Designing a minibinder for a DHHA1 domain protein

The target is a DHHA1 domain protein from Euryarchaeota, possibly one domain of a longer chain. Its binding site combines helices bearing hydrophobic and charged side chains with a stretch of strand and loop rich in glycine and alanine.

Target sequence: MLAHHRSVIRGLLQYILETGVTELSHLQYIHTGDRFPDTIVGIGAGMALSKLNWKKPIMVLAAMVDEPDVTKVSMRTNEWALARGVDLQGALVEASAAVGGAGGGHRIAAGAFIPHDTEEEFIDGINRILTRQFASADTDNS

The starting binder has 64 residues and meets this site with two helices: MSSRRERFQAKLLKDLLEQAKLLRSLIAGEDDDDDEDFQALVAELFAIEKDVRDFVDSDDDDDD

Structure prediction before any mutation:
């Protein structure tokens, strides 16, 4: 049971690292399709972050087998980004609402459900919000 | 029916709690000290569990 979960999580991590993420200015993302259980996808994203550009929040988009018109989004960041103003819960709530979805979670680990045909707009929305979050922290630090 | 947003938010929080529980089990059952992957899991577990537990504790866990 635990050995199976460990194997699936390592497979997901390897998939992310071998496939490579798409990087934007303040976000890196990958779509894993329906290759992995959606309960595992967020854990794999968190593990991958330290092996990628760890200063950028990571987003994993996954297809939902039971709801093919809906994309599940998982995002992870770290304490370094939180100290610099990143709030994933706020970003996901705002960006998902703009495309007819819903988001929630926590500042460091959050997710959303969005219509599958809004992924590009959603991704650009998250990157824009994260850009503002980082910029606000820099202005305060001047 | 409750709003779609409320249903999705509840599911997202439940998923985070399940991930924290799985991470705790993986860490507790692991003796491999050379595994950077589990070090990353520990960091994620602390961030998730602390804030989700604060949310659950503020909603009262055993008086209801």
């Amino acid at each position: 049971m635990l050995a199976h979960h460990r194997s699936v999580i390592r497979g997901l991590l390897q998939y992310i690292l071998e496939t490579g993420v798409t990087e934007l200015s303040h976000l890196q993302y990958i779509h894993t399709g329906d290759r992995f259980p959606d309960t595992i996808v967020g854990i794999g994203a968190g593990m991958a972050l330290s092996k990628l550009n760890w200063k950028k929040p990571i987003m994993v988009l996954a297809a939902m087998v039971d709801e093919p018109d809906v994309t599940k989004v998982s995002m992870r960041t770290n304490e370094w980004a939180l100290a610099r103003g990143v709030d994933l819960q706020g970003a996901l709530v705002e960006a998902s609402a703009a495309v007819g979805g819903a988001g929630g979670g926590h500042r460091i680990a959050a997710g959303a459900f969005i219509p599958h045909d809004t992924e590009e707009e959603f991704i650009d929305g998250i990157n824009r919000i994260l850009t503002r979050q980082f910029a606000s922290a820099d202005t305060d630090n001047s | 029916m409750s709003s779609r947003r409320e249903r999705f938010q509840a599911k997202l929080l439940k998923d985070l709690l399940e991930q924290a529980k799985l991470l705790r089990s993986l860490i507790a059952g692991e003796d491999d000290d050379d595994d950077e992957d589990f070090q990353a899991l520990v960091a994620e577990l602390f961030a998730i569990e602390k804030d989700v537990r604060d949310f659950v504790d503020s909603d009262d866990d055993d008086d209801d």

All structures and changes in binding described here are computed, and none is confirmed by measurement. Every replacement is made in the binder, on the best design so far.

1. Q: True or false: compared with the starting design, glutamate 30 to aspartate with glutamate 44 to glutamine changes predicted binding very little. A: True. The shorter Asp30 loses the loop's salt bridge to target Arg6. In the second helix, Gln44 trades a salt bridge with target Arg76 for a hydrogen bond and gains contact with target Ile43 and Gly46, which may compensate. The starting design stays.

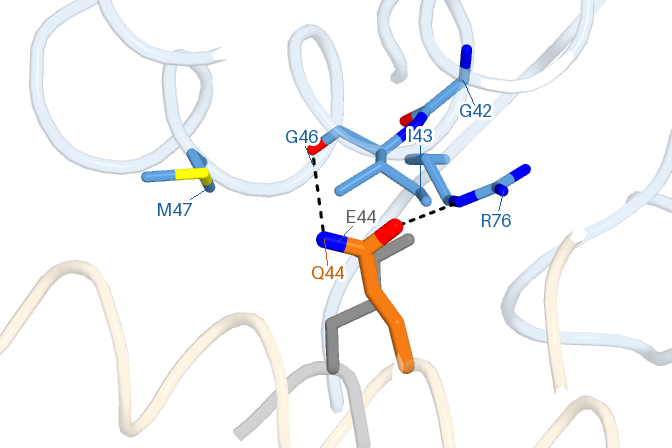
Glutamate 44 to glutamine near target Ile43, Gly46 and Arg76, with the old side chain gray, the new one orange and target residues blue. These views use one predicted model apiece and draw its polar contacts as dashes; only those that persist from model to model count as bonds in the text.

2. Q: Would glutamate 30 to threonine with aspartate 51 to alanine leave the binder binding any differently? A: Yes, more strongly, by prediction. Thr30 holds target Arg6 by a hydrogen bond instead of a salt bridge. In the second helix, Ala51 gives up aspartate's hydrogen bond to target His106 and rests against Gly105. A small, uncharged side chain may suit that loop, though neither replacement is tested alone. Both are carried forward.

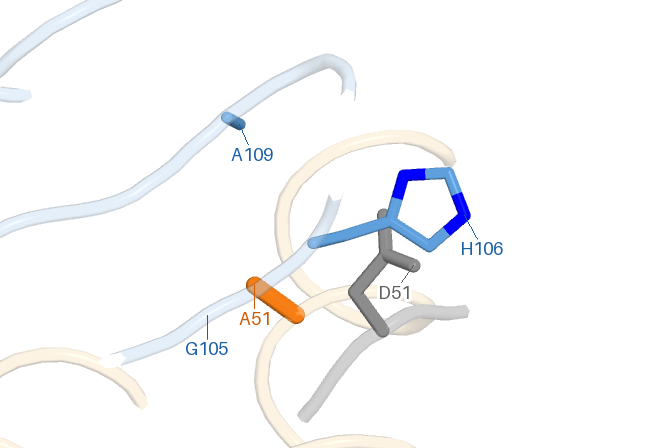
Aspartate 51 to alanine near target Gly105 and His106, with the old binder laid onto the new pose.

3. Q: Is a candidate with phenylalanine 8 to histidine and leucine 22 to asparagine expected to keep, gain or lose binding? A: Likely to lose it. In the first helix, Phe8 covers target Val70, Gly101, Ala102 and Phe113, whereas His8 keeps only Phe113. Leu22 nestles against target His5, Thr39 and Ile43, while Asn22 only skims the surface. Lost hydrophobic contact is a plausible cause, and the pair is dropped.

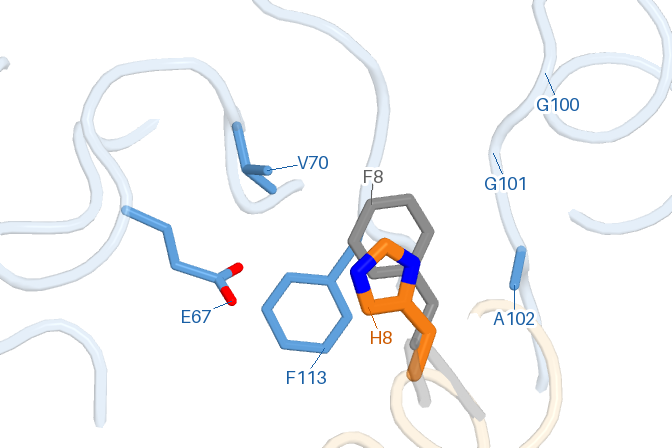
Phenylalanine 8 to histidine near target Val70, Ala102 and Phe113.

4. Q: Is the predicted effect of lysine 11 to tryptophan with glycine 29 to proline positive, negative or null? A: Null. Trp11, in the first helix, loses lysine's salt bridge to target Glu67 but spreads over Met64, Val70 and Phe113, perhaps an even trade. Position 29 has little target contact with either residue. Neither replacement is kept.

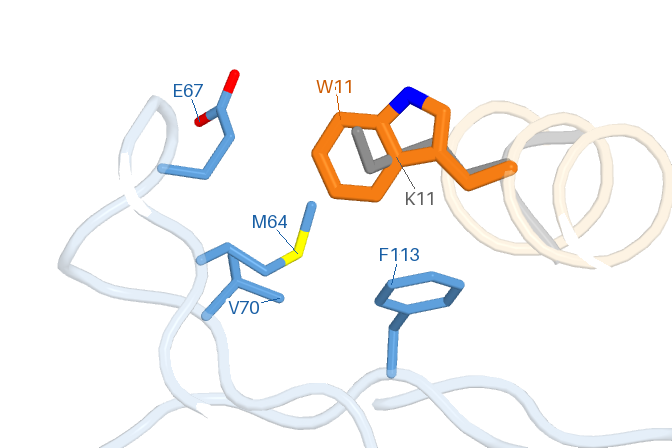
Lysine 11 to tryptophan near target Met64, Glu67, Val70 and Phe113.

5. Q: With arginine 4 to lysine, arginine 5 to lysine and phenylalanine 8 to leucine, does the candidate bind more tightly than the best design so far? A: No, about as tightly in the model. Both arginines, early in the first helix, only graze the target, and the lysines add little. Leu8 retains target Gly101 and Phe113, suggesting that a smaller hydrophobic residue can serve here. The design is unchanged.

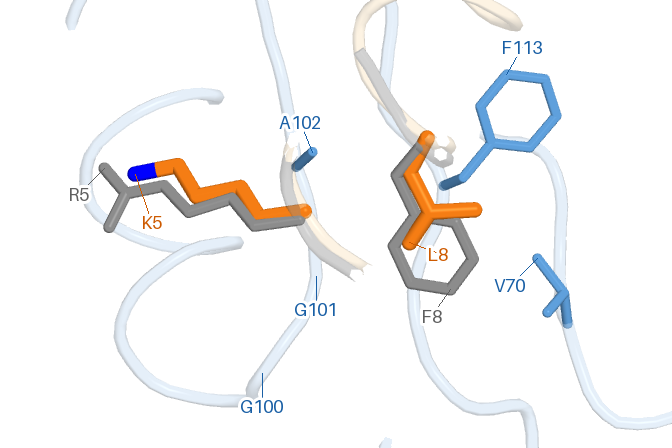
Phenylalanine 8 to leucine and arginine 5 to lysine near target Gly101, Ala102 and Phe113.

6. Q: True or false: lysine 11 to leucine with leucine 12 to methionine changes predicted binding very little. A: False; it deteriorates. Leu11 keeps target Phe113 but cannot pair with Glu67. Met12 meets the same target residues as leucine, Gly103, Gly104, Gly111 and Phe113, while binder Gln19 slips off target Gly42 and Ile43. The contacts do not single out a cause, and both replacements are discarded.

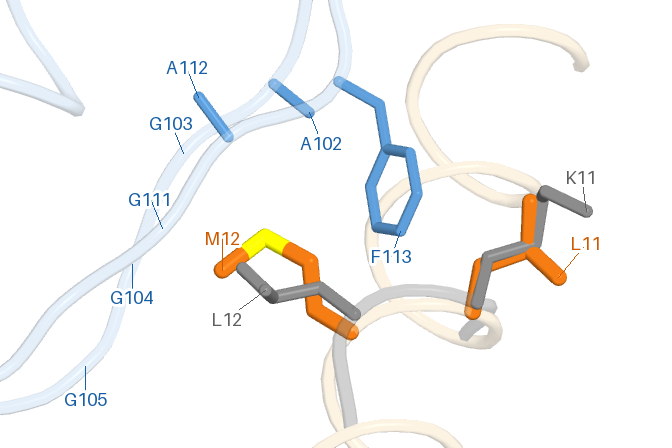
Leucine 12 to methionine and lysine 11 to leucine near target Gly103, Gly111 and Phe113.

7. Q: Would leucine 16 to phenylalanine with alanine 40 to leucine make any difference to binding? A: Yes, it is predicted to be stronger. Leu16, in the first helix, has no lasting target contact in the best design so far, but Phe16 reaches target Ala110. In the second helix, Leu40 offers target Met47 more nonpolar surface than alanine does. Either or both may fill spare room, and both are carried forward.

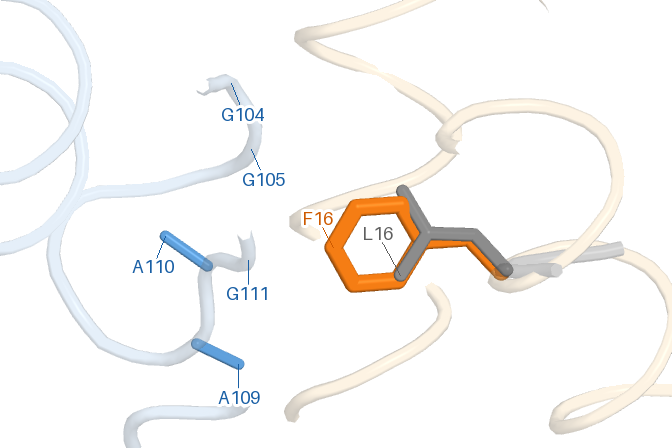
Leucine 16 to phenylalanine near target Ala109, Ala110 and Gly111.

8. Q: Should alanine 10 to arginine with lysine 11 to methionine keep, gain or lose binding? A: Likely to keep it. Position 10 stays clear of the target either way. Lys11 here touches target Met64 and Phe113 without a salt bridge, and Met11 retains Phe113, so little seems to be sacrificed. Neither is adopted.

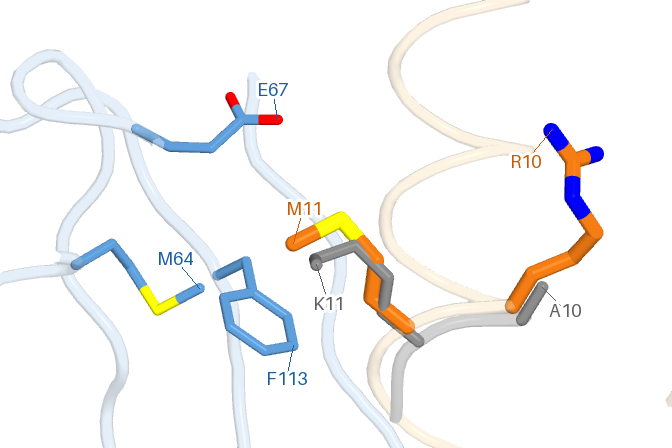
Lysine 11 to methionine and alanine 10 to arginine, with target Met64, Glu67 and Phe113.

9. Q: Is the modelled effect of arginine 7 to asparagine with leucine 26 to phenylalanine positive, negative or null? A: Negative. Asn7, in the first helix, forfeits arginine's salt bridge to target Glu67. Farther along, Phe26 presses on target Leu2 and Arg6, which leucine only brushes, but binder Leu22 leaves target Thr39. The lost charge pair or the added bulk could be responsible, and neither replacement stays.

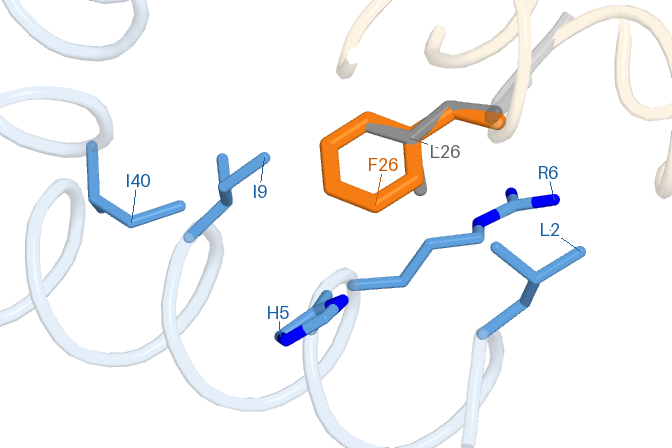
Leucine 26 to phenylalanine near target Leu2, His5 and Arg6.

10. Q: Does a candidate with leucine 23 to glutamate, aspartate 37 to tryptophan and glutamate 44 to methionine bind more tightly? A: No, far less tightly, according to the prediction. Glu23 puts a charge where leucine meets the hydrophobic target Ile43. In the second helix, Trp37 reaches target Met47 but loses the salt bridge to Arg10, and Met44 touches target Arg76 without pairing with its charge. Binder Gln9 also loses its hydrogen bond to the backbone of target Gly103. These mismatches may add up, and all are dropped.

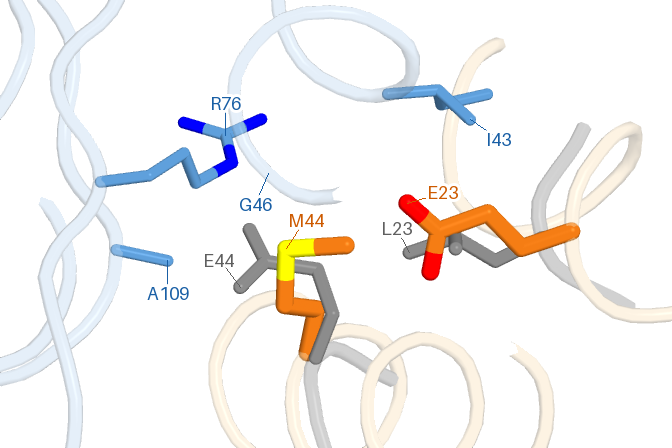
Glutamate 44 to methionine and leucine 23 to glutamate near target Ile43 and Arg76, with the old binder laid onto the new pose.

11. Q: True or false: lysine 11 to arginine, leucine 23 to tryptophan and phenylalanine 55 to valine together change predicted binding very little. A: False; it deteriorates greatly. Arg11 gains salt bridges to target Asp66 and Glu67, though binder Arg7 loses its own to Glu67. Trp23 still meets target Ile43 but may crowd it. In the second helix, Val55 loses phenylalanine's contact with target Gly104. Poorer fit may outweigh the new charge pairs, and the candidate is set aside.

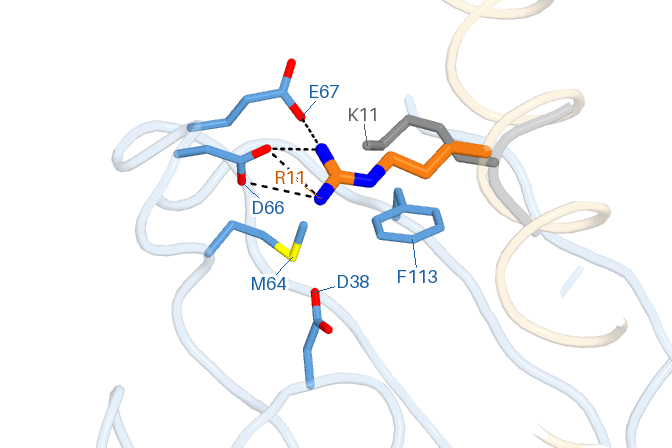
Lysine 11 to arginine near target Asp66, Glu67 and Phe113.

12. Q: Would lysine 11 to isoleucine with phenylalanine 16 to methionine alter binding? A: Yes, it is expected to weaken. Ile11 keeps target Phe113 but loses Met64, a loss tolerated in candidate 8. Met16 still reaches target Ala110, though a flexible chain may cover this flat patch less well than a ring. The contacts leave the cause uncertain, and neither is kept.

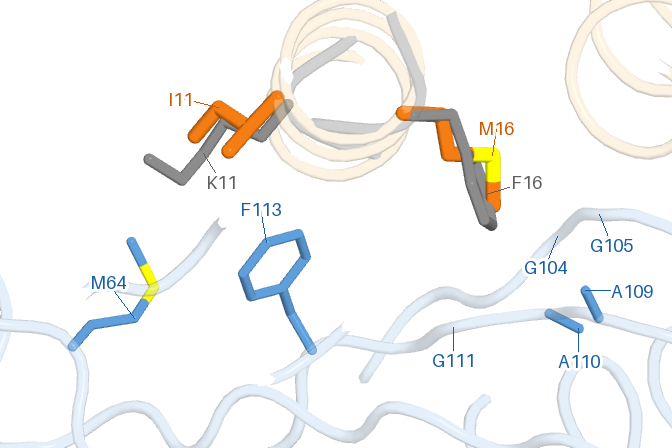
Phenylalanine 16 to methionine and lysine 11 to isoleucine near target Ala110, Met64 and Phe113.

13. Q: Is arginine 4 to glutamate with isoleucine 48 to valine expected to keep, gain or lose binding? A: Likely to gain it. Arg4 only brushes target Val70, and Glu4 makes no lasting contact. In the second helix, Val48 grazes target Arg76 much as isoleucine does. Binder Arg5 gains a hydrogen bond to the backbone of target Gly101, but the replaced residues' own contacts do not explain the gain. Both are carried forward.

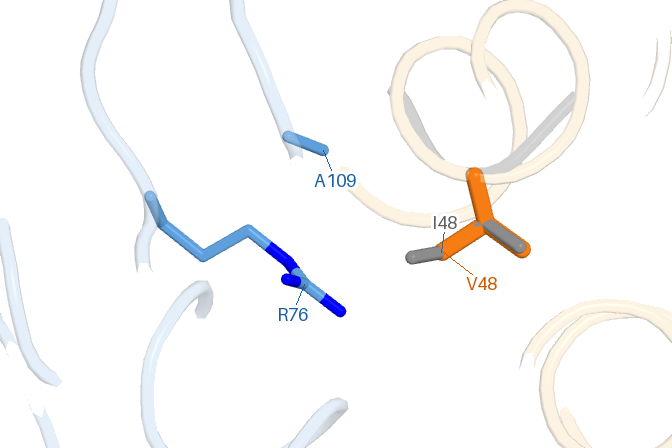
Isoleucine 48 to valine near target Arg76 and Ala109.

14. Q: Is the computed effect of lysine 11 to methionine with leucine 40 to phenylalanine positive, negative or null? A: Negative. Met11 loses target Met64 and the salt bridge that Lys11 now makes with Glu67. Phe40 touches target Gly46 as well as Met47, but binder Leu41 loses Met47, and binder Gln19 loses target Gly42 and Ile43. Since Met11 is tolerated in candidate 8, the ring may be crowding its neighbours, though the lost salt bridge could also matter. Both are dropped.

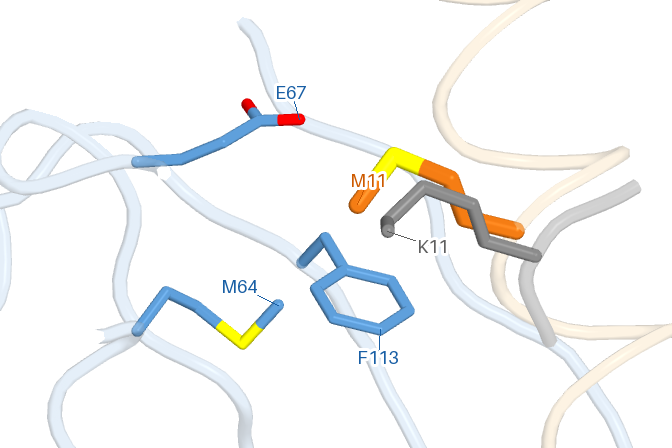
Lysine 11 to methionine near target Met64, Glu67 and Phe113.

15. Q: Do lysine 11 to tyrosine, leucine 22 to asparagine and alanine 51 to serine give tighter binding? A: No, the model has it far weaker. Tyr11 swaps the salt bridge to target Glu67 for a hydrogen bond, and Ser51 adds a hydrogen bond to the backbone of target Ala109. However, Asn22 again loses leucine's snug fit against target His5, Thr39 and Ile43, and binder Arg5 and Gln9 lose their bonds to the target backbone. Asn22 is a suspect, being shared with candidate 3. None is kept.

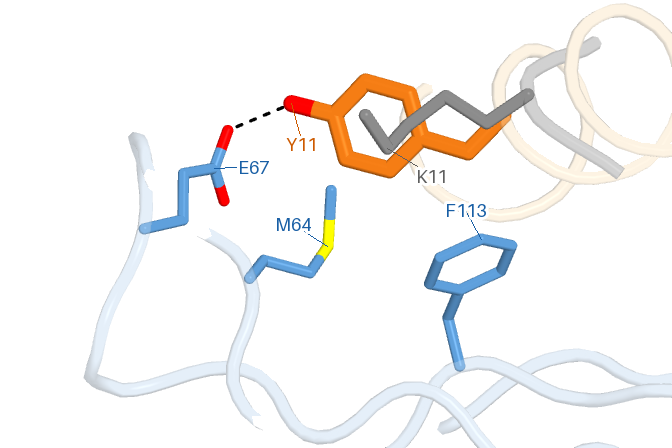
Lysine 11 to tyrosine near target Met64, Glu67 and Phe113.

16. Q: True or false: arginine 5 to glutamine, serine 25 to methionine and aspartate 54 to serine together change predicted binding very little. A: False; it improves. Gln5 stays against target Ala102 but loses the hydrogen bond to Gly101. Late in the first helix, Met25 settles against target Leu2, which serine hardly reaches. In the second, Ser54 trades contact with target His106 for a hydrogen bond to the Gly105 backbone. Either new contact could help, and all three replacements are carried forward.

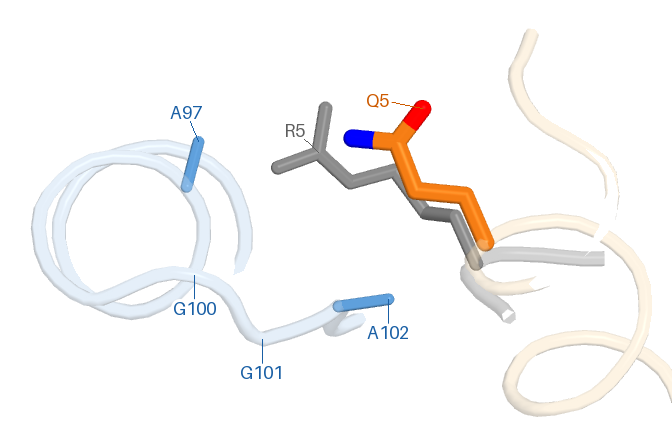
Arginine 5 to glutamine near target Gly101 and Ala102.

17. Q: Would glutamine 9 to lysine, lysine 11 to methionine and leucine 40 to phenylalanine leave binding any different? A: Yes, weaker by prediction. Lys9 loses glutamine's hydrogen bond to the backbone of target Gly103, and Met11 gives up the salt bridge to target Glu67. Phe40 reaches target Ser50 as well as Met47, but binder Leu41 and Gln19 lose the same contacts as in candidate 14, again suggesting crowding. All are discarded.

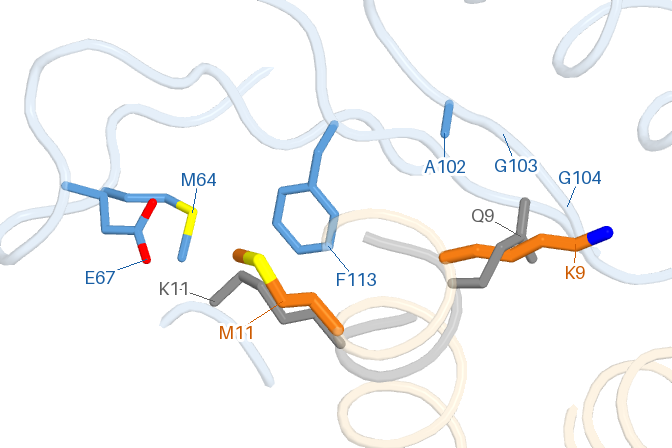
Lysine 11 to methionine and glutamine 9 to lysine near target Glu67, Gly103 and Phe113.

The best design overall is candidate 16, which includes the replacements from candidates 2, 7 and 13. Its interface is modelled with confidence, and it is predicted to bind far better than the starting design.

Final sequence: MSSEQERFQAKLLKDFLEQAKLLRMLIAGTDDDDDEDFQLLVAELFAVEKAVRSFVDSDDDDDD

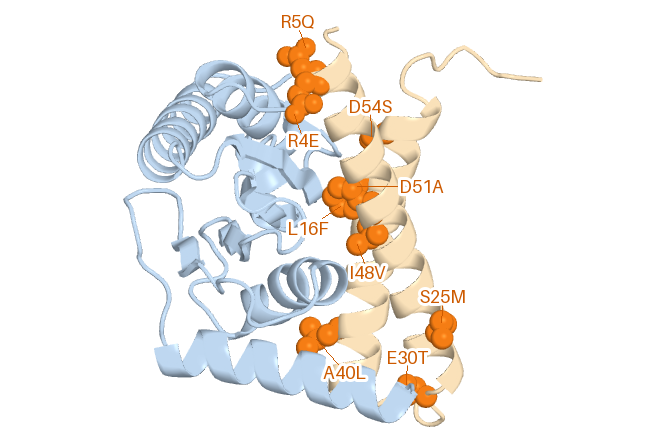
The final complex, with the target pale blue, the binder pale orange and side chains that differ from the start as orange spheres.

What does this target want from a binder? Most replacements are judged in groups, so single positions are read by inference. The predictions favor hydrophobic cover for the target's glycine-rich stretch and Phe113, supplied by binder Phe8 (or leucine), Leu12, Phe16 and Phe55. On the target's helices, they favor binder Leu22 and Leu23 against Ile43, Leu40 and Leu41 against Met47, and Met25 against Leu2. Small, uncharged binder residues at 51 and 54 appear to suit the target loop around Gly105.

The favored design also hydrogen-bonds binder Gln9 to target Gly103, Gln19 to target Arg76 and Thr30 to target Arg6. It pairs binder Arg7 and Lys11 with target Glu67, Asp15 with target Lys72, Asp37 with target Arg10, and Glu44 with target Arg76, although glutamine is tolerated at 44 and no candidate altering Lys11 improves.

The predictions argue against polar residues at binder positions 8, 22 and 23, larger rings at 23, 26 and 40, shrinking Phe55, and giving up the bonds made by Arg7 and Gln9.